Mutations in a nanobody against an SMI1/KNR4 family protein

The target is an SMI1/KNR4 family protein from Caudoviricetes.

Target sequence: MTEEQFKEVSELIPNVYHELFECKEDIASRFEIPLSELEGLEILYAFYEYEDYSGSATVFYYDPKYQSYFEVRGGHCSCYGLEGQWEPEEIGFHTTFIEYIKRVNYKY

Starting nanobody, numbered sequentially along the chain: QLQLVESGGGLVQAGGSMRLSCAASRNISDWLVGWHRQAPGKQRELVAKISDKETAEADSVKGRFTISRDNTKNTVYLQMNSLKVEDTAVYYCAALETRGGKSYWGQGTQVTVSS

In silico complex, binder last:
């Protein structure tokens, strides 16, 4: 990301880690993936809440190799976790990403 | 399992044109595909990318390089025009699976631009 792009994202998403996610290692642990799969990825937003027997997670990240932005969503009942749900979907390039995060308007 | 095979590289005079091909062993129509290059003594850099919705080229090659795809052939192309000696590098194709996030790389093809 350029400095201008990073500044724009940081103004819209001032806090990266939310609720049950406190760091990148937590993401790897909860999704049960090797931490190496997150190597070089820039985590922009990570939210995981478990309330009323139901889990819900959302992650946004930037991959510098492709200069592109991705979303991972997860959800589960009390019998399961986030395992097997690390399935990134491309959001798009910078302008598309900015429009997307404004539209979905998660709790940033 | 995906195999990517680059072709079309070689020796070309400055000011010339060349088209690189990246042939995939299966359907990659929705995948994010990029052309990267690595010149001697330099870090690998992204020069062009294509997704299901949009394309972009790096500023250093904008107006000279164009990325495209032919989904009927599972192939992504890099059209390189107005080639400069500075474009001399090994060019790599990389593809990122749309779901699951796995990346695949080709072996690379040498492009040499002589003055």
């Amino acid at each position: 990301m350029t400095e201008e792009q990073f500044k724009e994202v940081s103004e819209l998403i001032p806090n990266v880690y939310h609720e049950l996610f406190e760091c990148k290692e937590d993401i790897a642990s909860r999704f049960e993936i090797p931490l190496s799969e997150l190597e070089g990825l820039e985590i922009l937003y990570a939210f995981y809440e478990y309330e009323d027997y139901s889990g819900s997670a959302t992650v946004f990240y930037y991959d510098p190799k492709y200069q592109s932005y991705f979303e991972v969503r997860g959800g589960h009942c009390s019998c399961y976790g986030l395992e097997g749900q690390w399935e990134p979907e491309e959001i798009g390039f910078h302008t598309t990403f900015i429009e997307y995060i404004k539209r979905v308007n998660y709790k940033y | 399992q995906l195999q990517l095979v680059e072709s079309g590289g070689g020796l070309v005079q400055a000011g010339g044109s060349m088209r690189l091909s990246c042939a995939a062993s299966r359907n990659i129509s929705d995948w994010l595909v990029g052309w990267h290059r690595q010149a001697p003594g330099k870090q690998r850099e992204l020069v062009a990318k294509i997704s299901d919705k949009e394309t972009a080229e790096a500023d250093s090659v904008k107006g000279r390089f164009t990325i495209s795809r032919d989904n009927t052939k599972n192939t992504v192309y890099l059209q390189m025009n107005s080639l400069k000696v500075e474009d001399t590098a090994v060019y790599y194709c990389a593809a990122l699976e749309t779901r699951g996030g796995k990346s695949y790389w080709g072996q690379g093809t040498q492009v040499t631009v002589s003055s």

All structures and binding outcomes here are computed predictions, not laboratory measurements.

The first mutant, E54Y in CDR2, is predicted to bind more weakly than its parent, the starting nanobody. E54 hydrogen bonds to the backbone of target F93 and rests against the same residue. Tyrosine might seem a good partner for a phenylalanine, but the mutant has no reliable modelled placement on the target. The glutamate's polar contact may be worth more than an added ring.

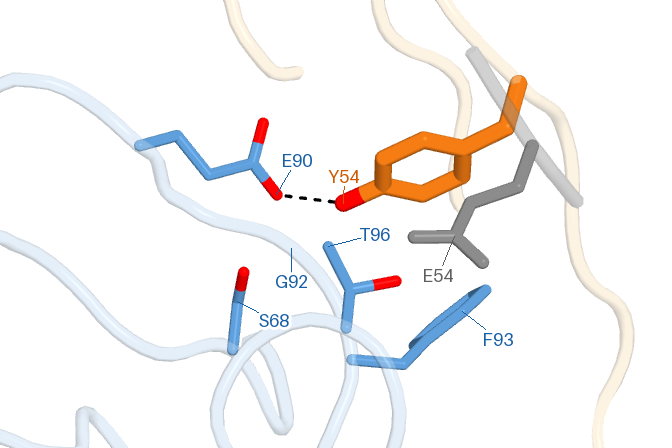
E54Y near target E90, F93 and T96, with the old side chain gray, the new one orange and target residues blue. Dashes in these pictures mark polar contacts in a single prediction; the text goes by what most predictions agree on, which may be fewer bonds.

E54R, at the same position, is computed to be strongly unfavorable. Arginine is longer than glutamate and opposite in charge, and its side chain donates hydrogen bonds where glutamate accepts them. The resulting complex is too uncertain to interpret, but arginine is probably unable to reproduce the bond to the backbone of target F93.

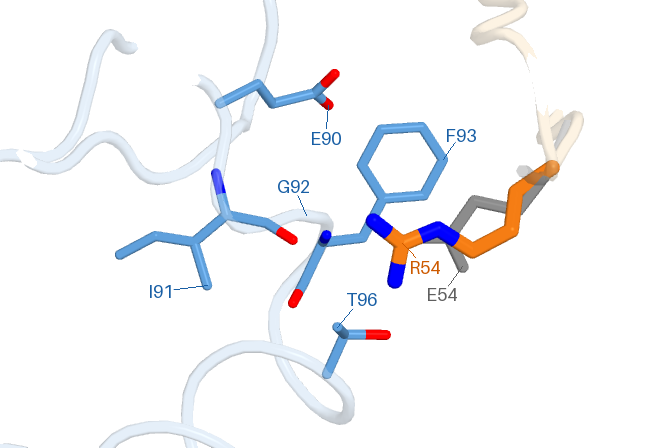
E54R laid onto the parent's pose, with target E90, F93 and T96.

In CDR3, A95I is expected to reduce affinity. The alanine only grazes target Y66, and where the isoleucine would lie against the target is unresolved. A light contact need not mean spare room: a branched side chain here could disturb the neighboring binder residues A94 and L96, which both lean on that tyrosine.

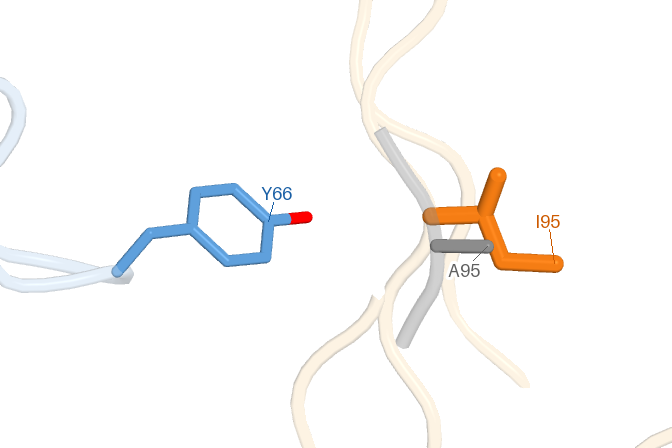
A95I beside target Y66.

Further along CDR3, S103V is predicted to be severely damaging. The serine hydroxyl forms a hydrogen bond with target Y66, which the hydrocarbon side chain of valine cannot do. No dependable binding mode emerges for the mutant, suggesting that this position needs a polar partner for the tyrosine.

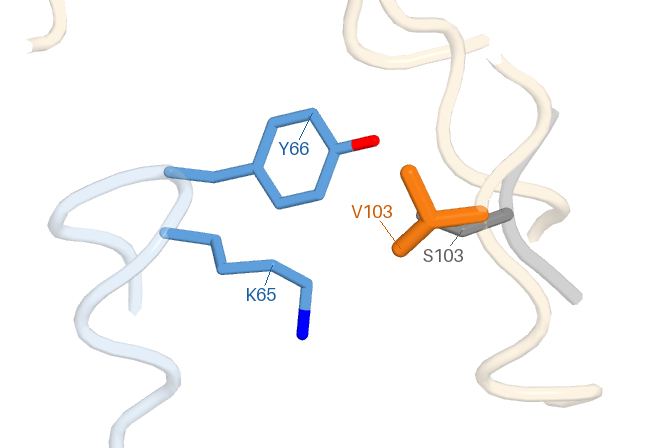
S103V superimposed on the parent's pose, with target K65 and Y66.

With L32K in CDR1, predicted binding is much weaker. The leucine lies against target Y66, E90 and F93. Lysine could in principle pair with the glutamate, but the prediction settles on no convincing complex. The likely difficulty is the cost of shielding a charge from water between aromatic side chains.

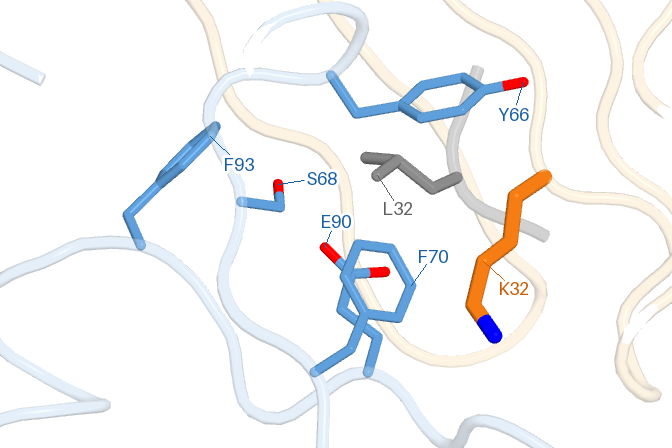
L32K among target Y66, F70, E90 and F93.

L32Y is expected to reduce affinity sharply. Tyrosine retains much of leucine's nonpolar character, yet the fit against target Y66, E90 and F93 gives way to an ill-defined interface. Shape therefore appears to matter here along with polarity, and a rigid ring tipped with a hydroxyl may be too large for the space.

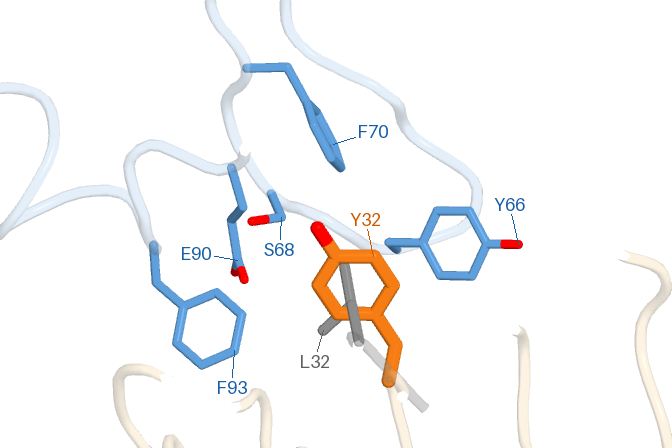
L32Y with target Y66, F70, E90 and F93.

Back in CDR2, E54D is computed to be unfavorable. Aspartate keeps the negative charge but is one methylene shorter, so it may fall short of the backbone of target F93, although the mutant's geometry is too doubtful to confirm this. Together, the substitutions at position 54 suggest that both the carboxylate and its reach count.

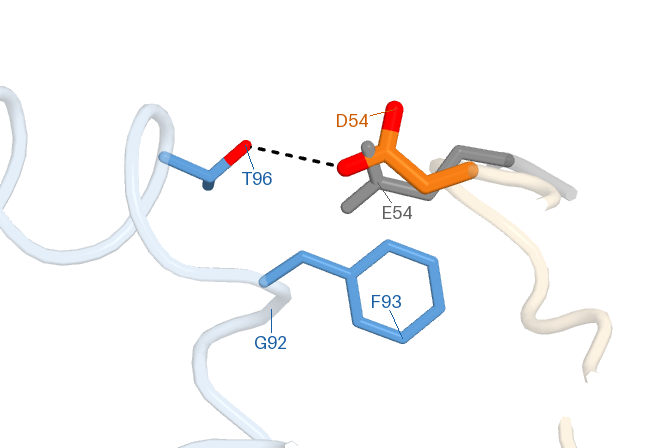
E54D near target G92, F93 and T96.

The nearby CDR2 mutation S51E is predicted to be damaging. The small serine just brushes target E90 and F93, while the mutant cannot be placed with confidence. Glutamate would bring extra bulk and a negative charge close to target E90, so crowding and repulsion are both plausible causes.

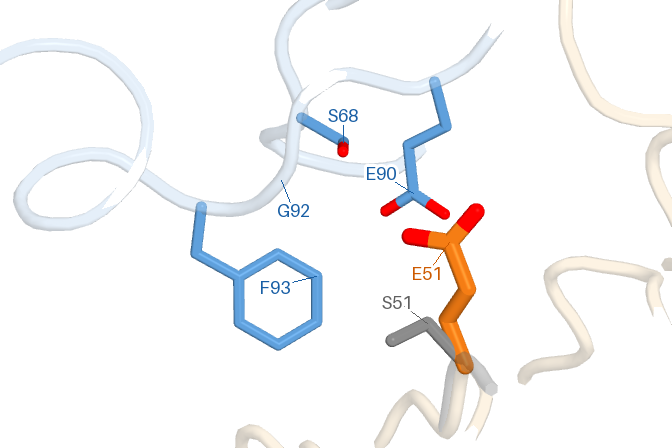
S51E laid onto the parent's pose, with target S68, E90 and F93.

T98I, in CDR3, is expected to enhance affinity greatly. Threonine makes only glancing contact with target P88, E89 and E90, whereas isoleucine packs against target F70, P88 and E89. It keeps threonine's branching but exchanges the hydroxyl for a longer hydrocarbon arm, which probably suits the phenylalanine and proline rings. Elsewhere, binder S51 gains a hydrogen bond to target E90, and binder L32 loses contact with that glutamate. This mutant becomes the parent.

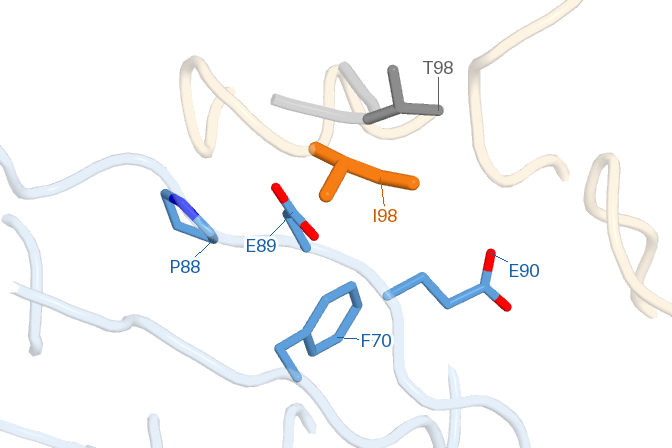
T98I with target F70, P88, E89 and E90.

On this background, D52K in CDR2 is predicted to be tolerated, with binding about unchanged. The aspartate sits near the like charge of target E90. Lysine removes that apparent conflict but hardly reaches the glutamate and forms no salt bridge, so perhaps water screens the charges either way. The parent keeps D52.

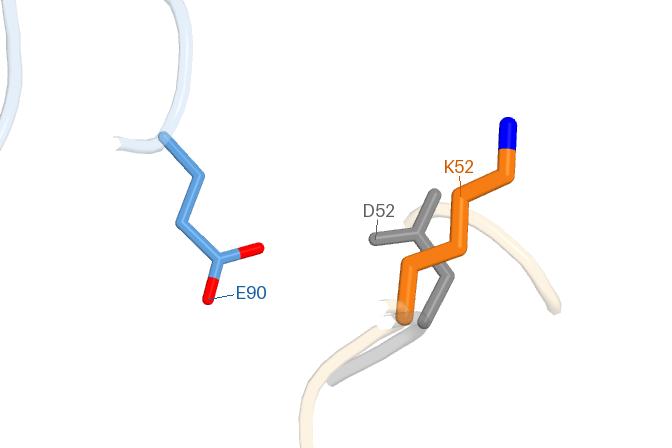
D52K beside target E90.

For L32Q in CDR1, predicted binding is far weaker than the parent's. Leucine now contacts target Y66 and F93, and replacing it leaves no trustworthy model of the complex. Glutamine is similar in size but polar. Taken with lysine and tyrosine, it points to a need for a moderately sized, purely hydrophobic side chain.

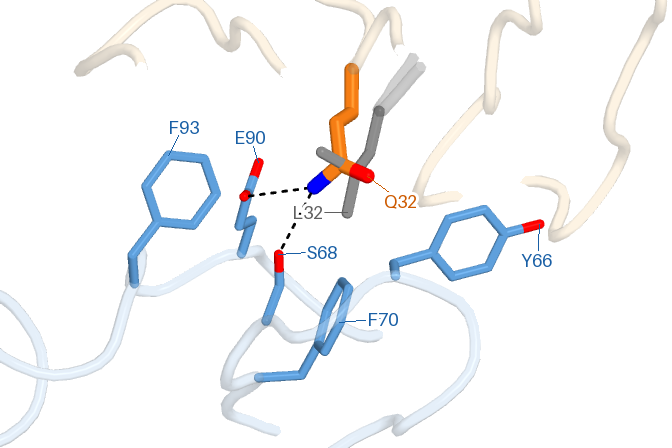
L32Q among target Y66, F70, E90 and F93.

K53N in CDR2 is computed to be unfavorable. In the parent, K53 hydrogen bonds to the backbone of target E90, while the asparagine holds no lasting contact with the target. Asparagine can also donate hydrogen bonds, but it is presumably too short here, and it gives up a positive charge near an acidic stretch of the target.

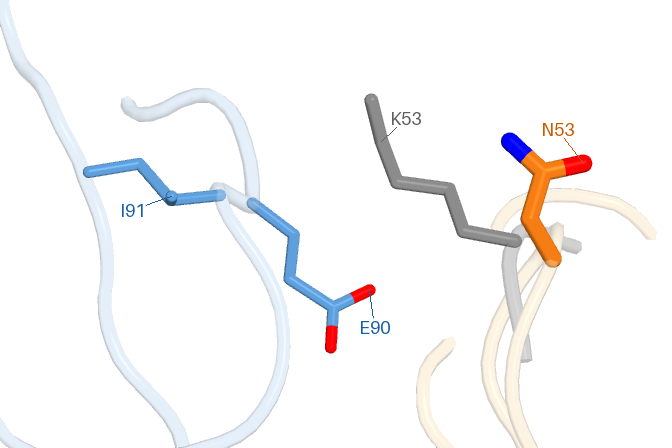
K53N near target E90 and I91.

The CDR1 mutation G34W is predicted to be highly damaging. Glycine, with no side chain, is marginally in contact with target Y66. The tryptophan mutant has no well-defined position on the target. Its large ring may occupy the space that the tyrosine needs, or it may distort the nanobody itself.

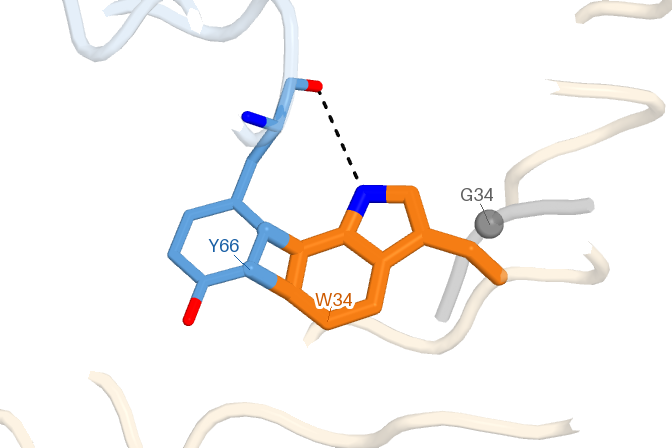
G34W beside target Y66.

S29A, also in CDR1, is computed to be neutral. Neither serine nor alanine makes a persistent contact with the target, which is consistent with the hydroxyl being dispensable at this position. The mutation is not carried forward.

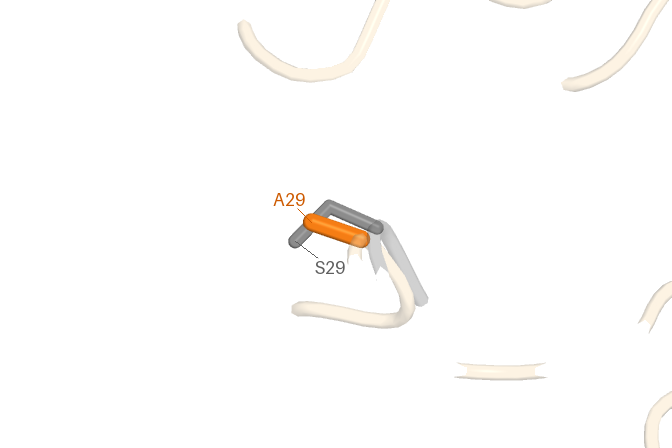
S29A, with no target residue close enough to be drawn.

G100R in CDR3 is predicted to be highly advantageous. Neither the glycine nor the arginine touches the target steadily, so direct contacts do not explain the result. Binder L32 does gain packing against target F70. Replacing a flexible glycine might steady the loop, and a positive charge might suit the acidic target, but both ideas are conjecture. The parent is now T98I/G100R.

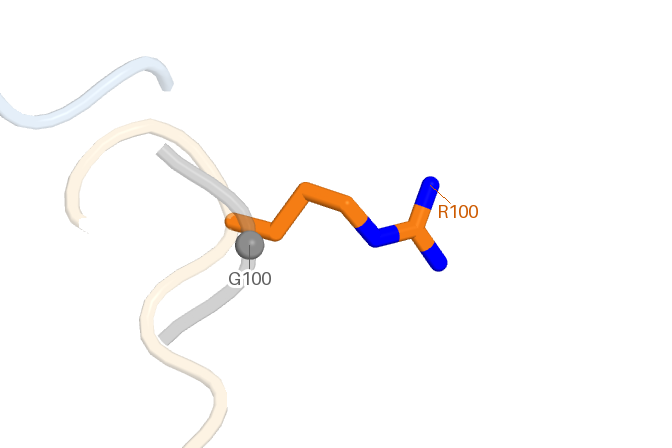
G100R, with no target residue near enough to appear.

K49L in CDR2 is expected to reduce affinity. The lysine hydrogen bonds to the backbone of target Y66 and Q67 while lying against target F93. Leucine packs against Y66 and F93 but makes neither bond. The mutant also loses the contact of binder L32 with target F70 and the bond from binder H36 to the backbone of target K65. Nonpolar packing seems a poor substitute for lysine's anchoring amino group, and K49 stays.

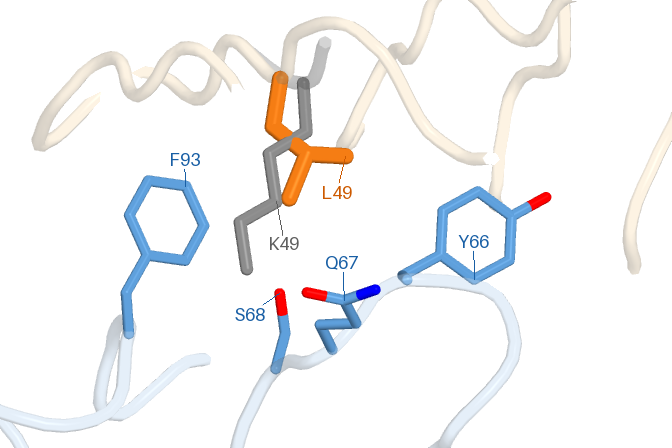
K49L with target Y66, Q67, S68 and F93.

With S103D in CDR3, predicted binding is stronger. Aspartate preserves the serine's hydrogen bond to target Y66, adds packing against it and forms a salt bridge with target K65. Binder I98 also picks up a contact with target E90, while binder H36 loses its bond to the backbone of target K65. In contrast to valine, the carboxylate appears to satisfy the tyrosine, and it complements the adjacent lysine too. The mutation is kept.

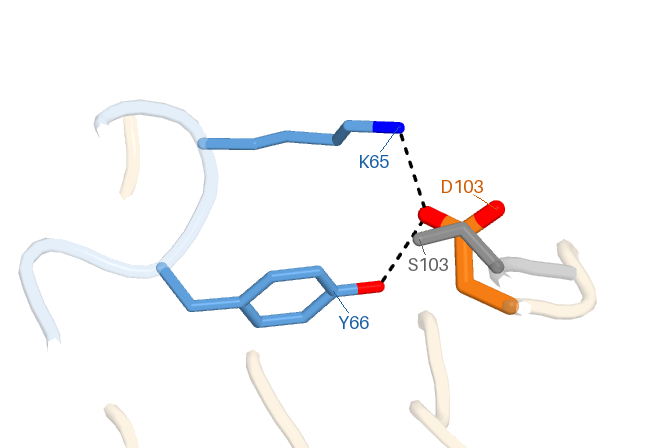
S103D beside target K65 and Y66.

The best design overall is T98I/G100R/S103D. Its predicted binding is far stronger than that of the starting nanobody, and its interface is modelled with confidence.

Final sequence: QLQLVESGGGLVQAGGSMRLSCAASRNISDWLVGWHRQAPGKQRELVAKISDKETAEADSVKGRFTISRDNTKNTVYLQMNSLKVEDTAVYYCAALEIRRGKDYWGQGTQVTVSS

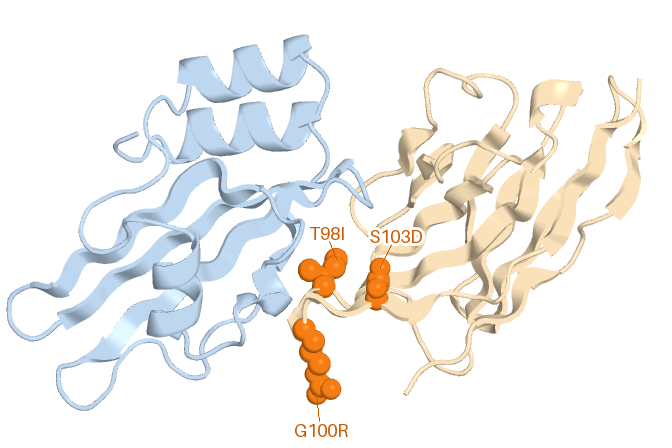
The whole final complex, with the target pale blue, the binder pale orange and the side chains of T98I/G100R/S103D as orange spheres.

Against this target, the predictions favor a binder that covers the aromatic residues Y66, F70 and F93 with small or medium aliphatic side chains. Binder L32 touches all of these. Binder L46, A94 and L96 gather around target Y66, binder A56 meets target F93, and binder L96 and I98 cover target F70, with isoleucine much preferred to threonine at position 98.

Around that patch, the predictions favor polar side chains of suitable reach. Binder K49 bonds to the backbone of target Y66 and Q67, and binder E54 to target T96 and the backbone of F93. Binder S51 and K53 lie against target E90, while binder D103 engages target K65 and Y66. Arginine is preferred to glycine at binder position 100, though it has no steady partner.

The changes to avoid in the binder are charged, polar or aromatic replacements for L32, added bulk at G34 or A95, glutamate at position 51, and substitutions that remove or shorten the hydrogen-bonding side chains at 49, 53, 54 and 103. Charge matching alone is an unreliable guide to predicted affinity: reversing the charge of binder D52 changes little, and binder E54 is favored over every replacement tried even though it lies near target E90 in the final complex.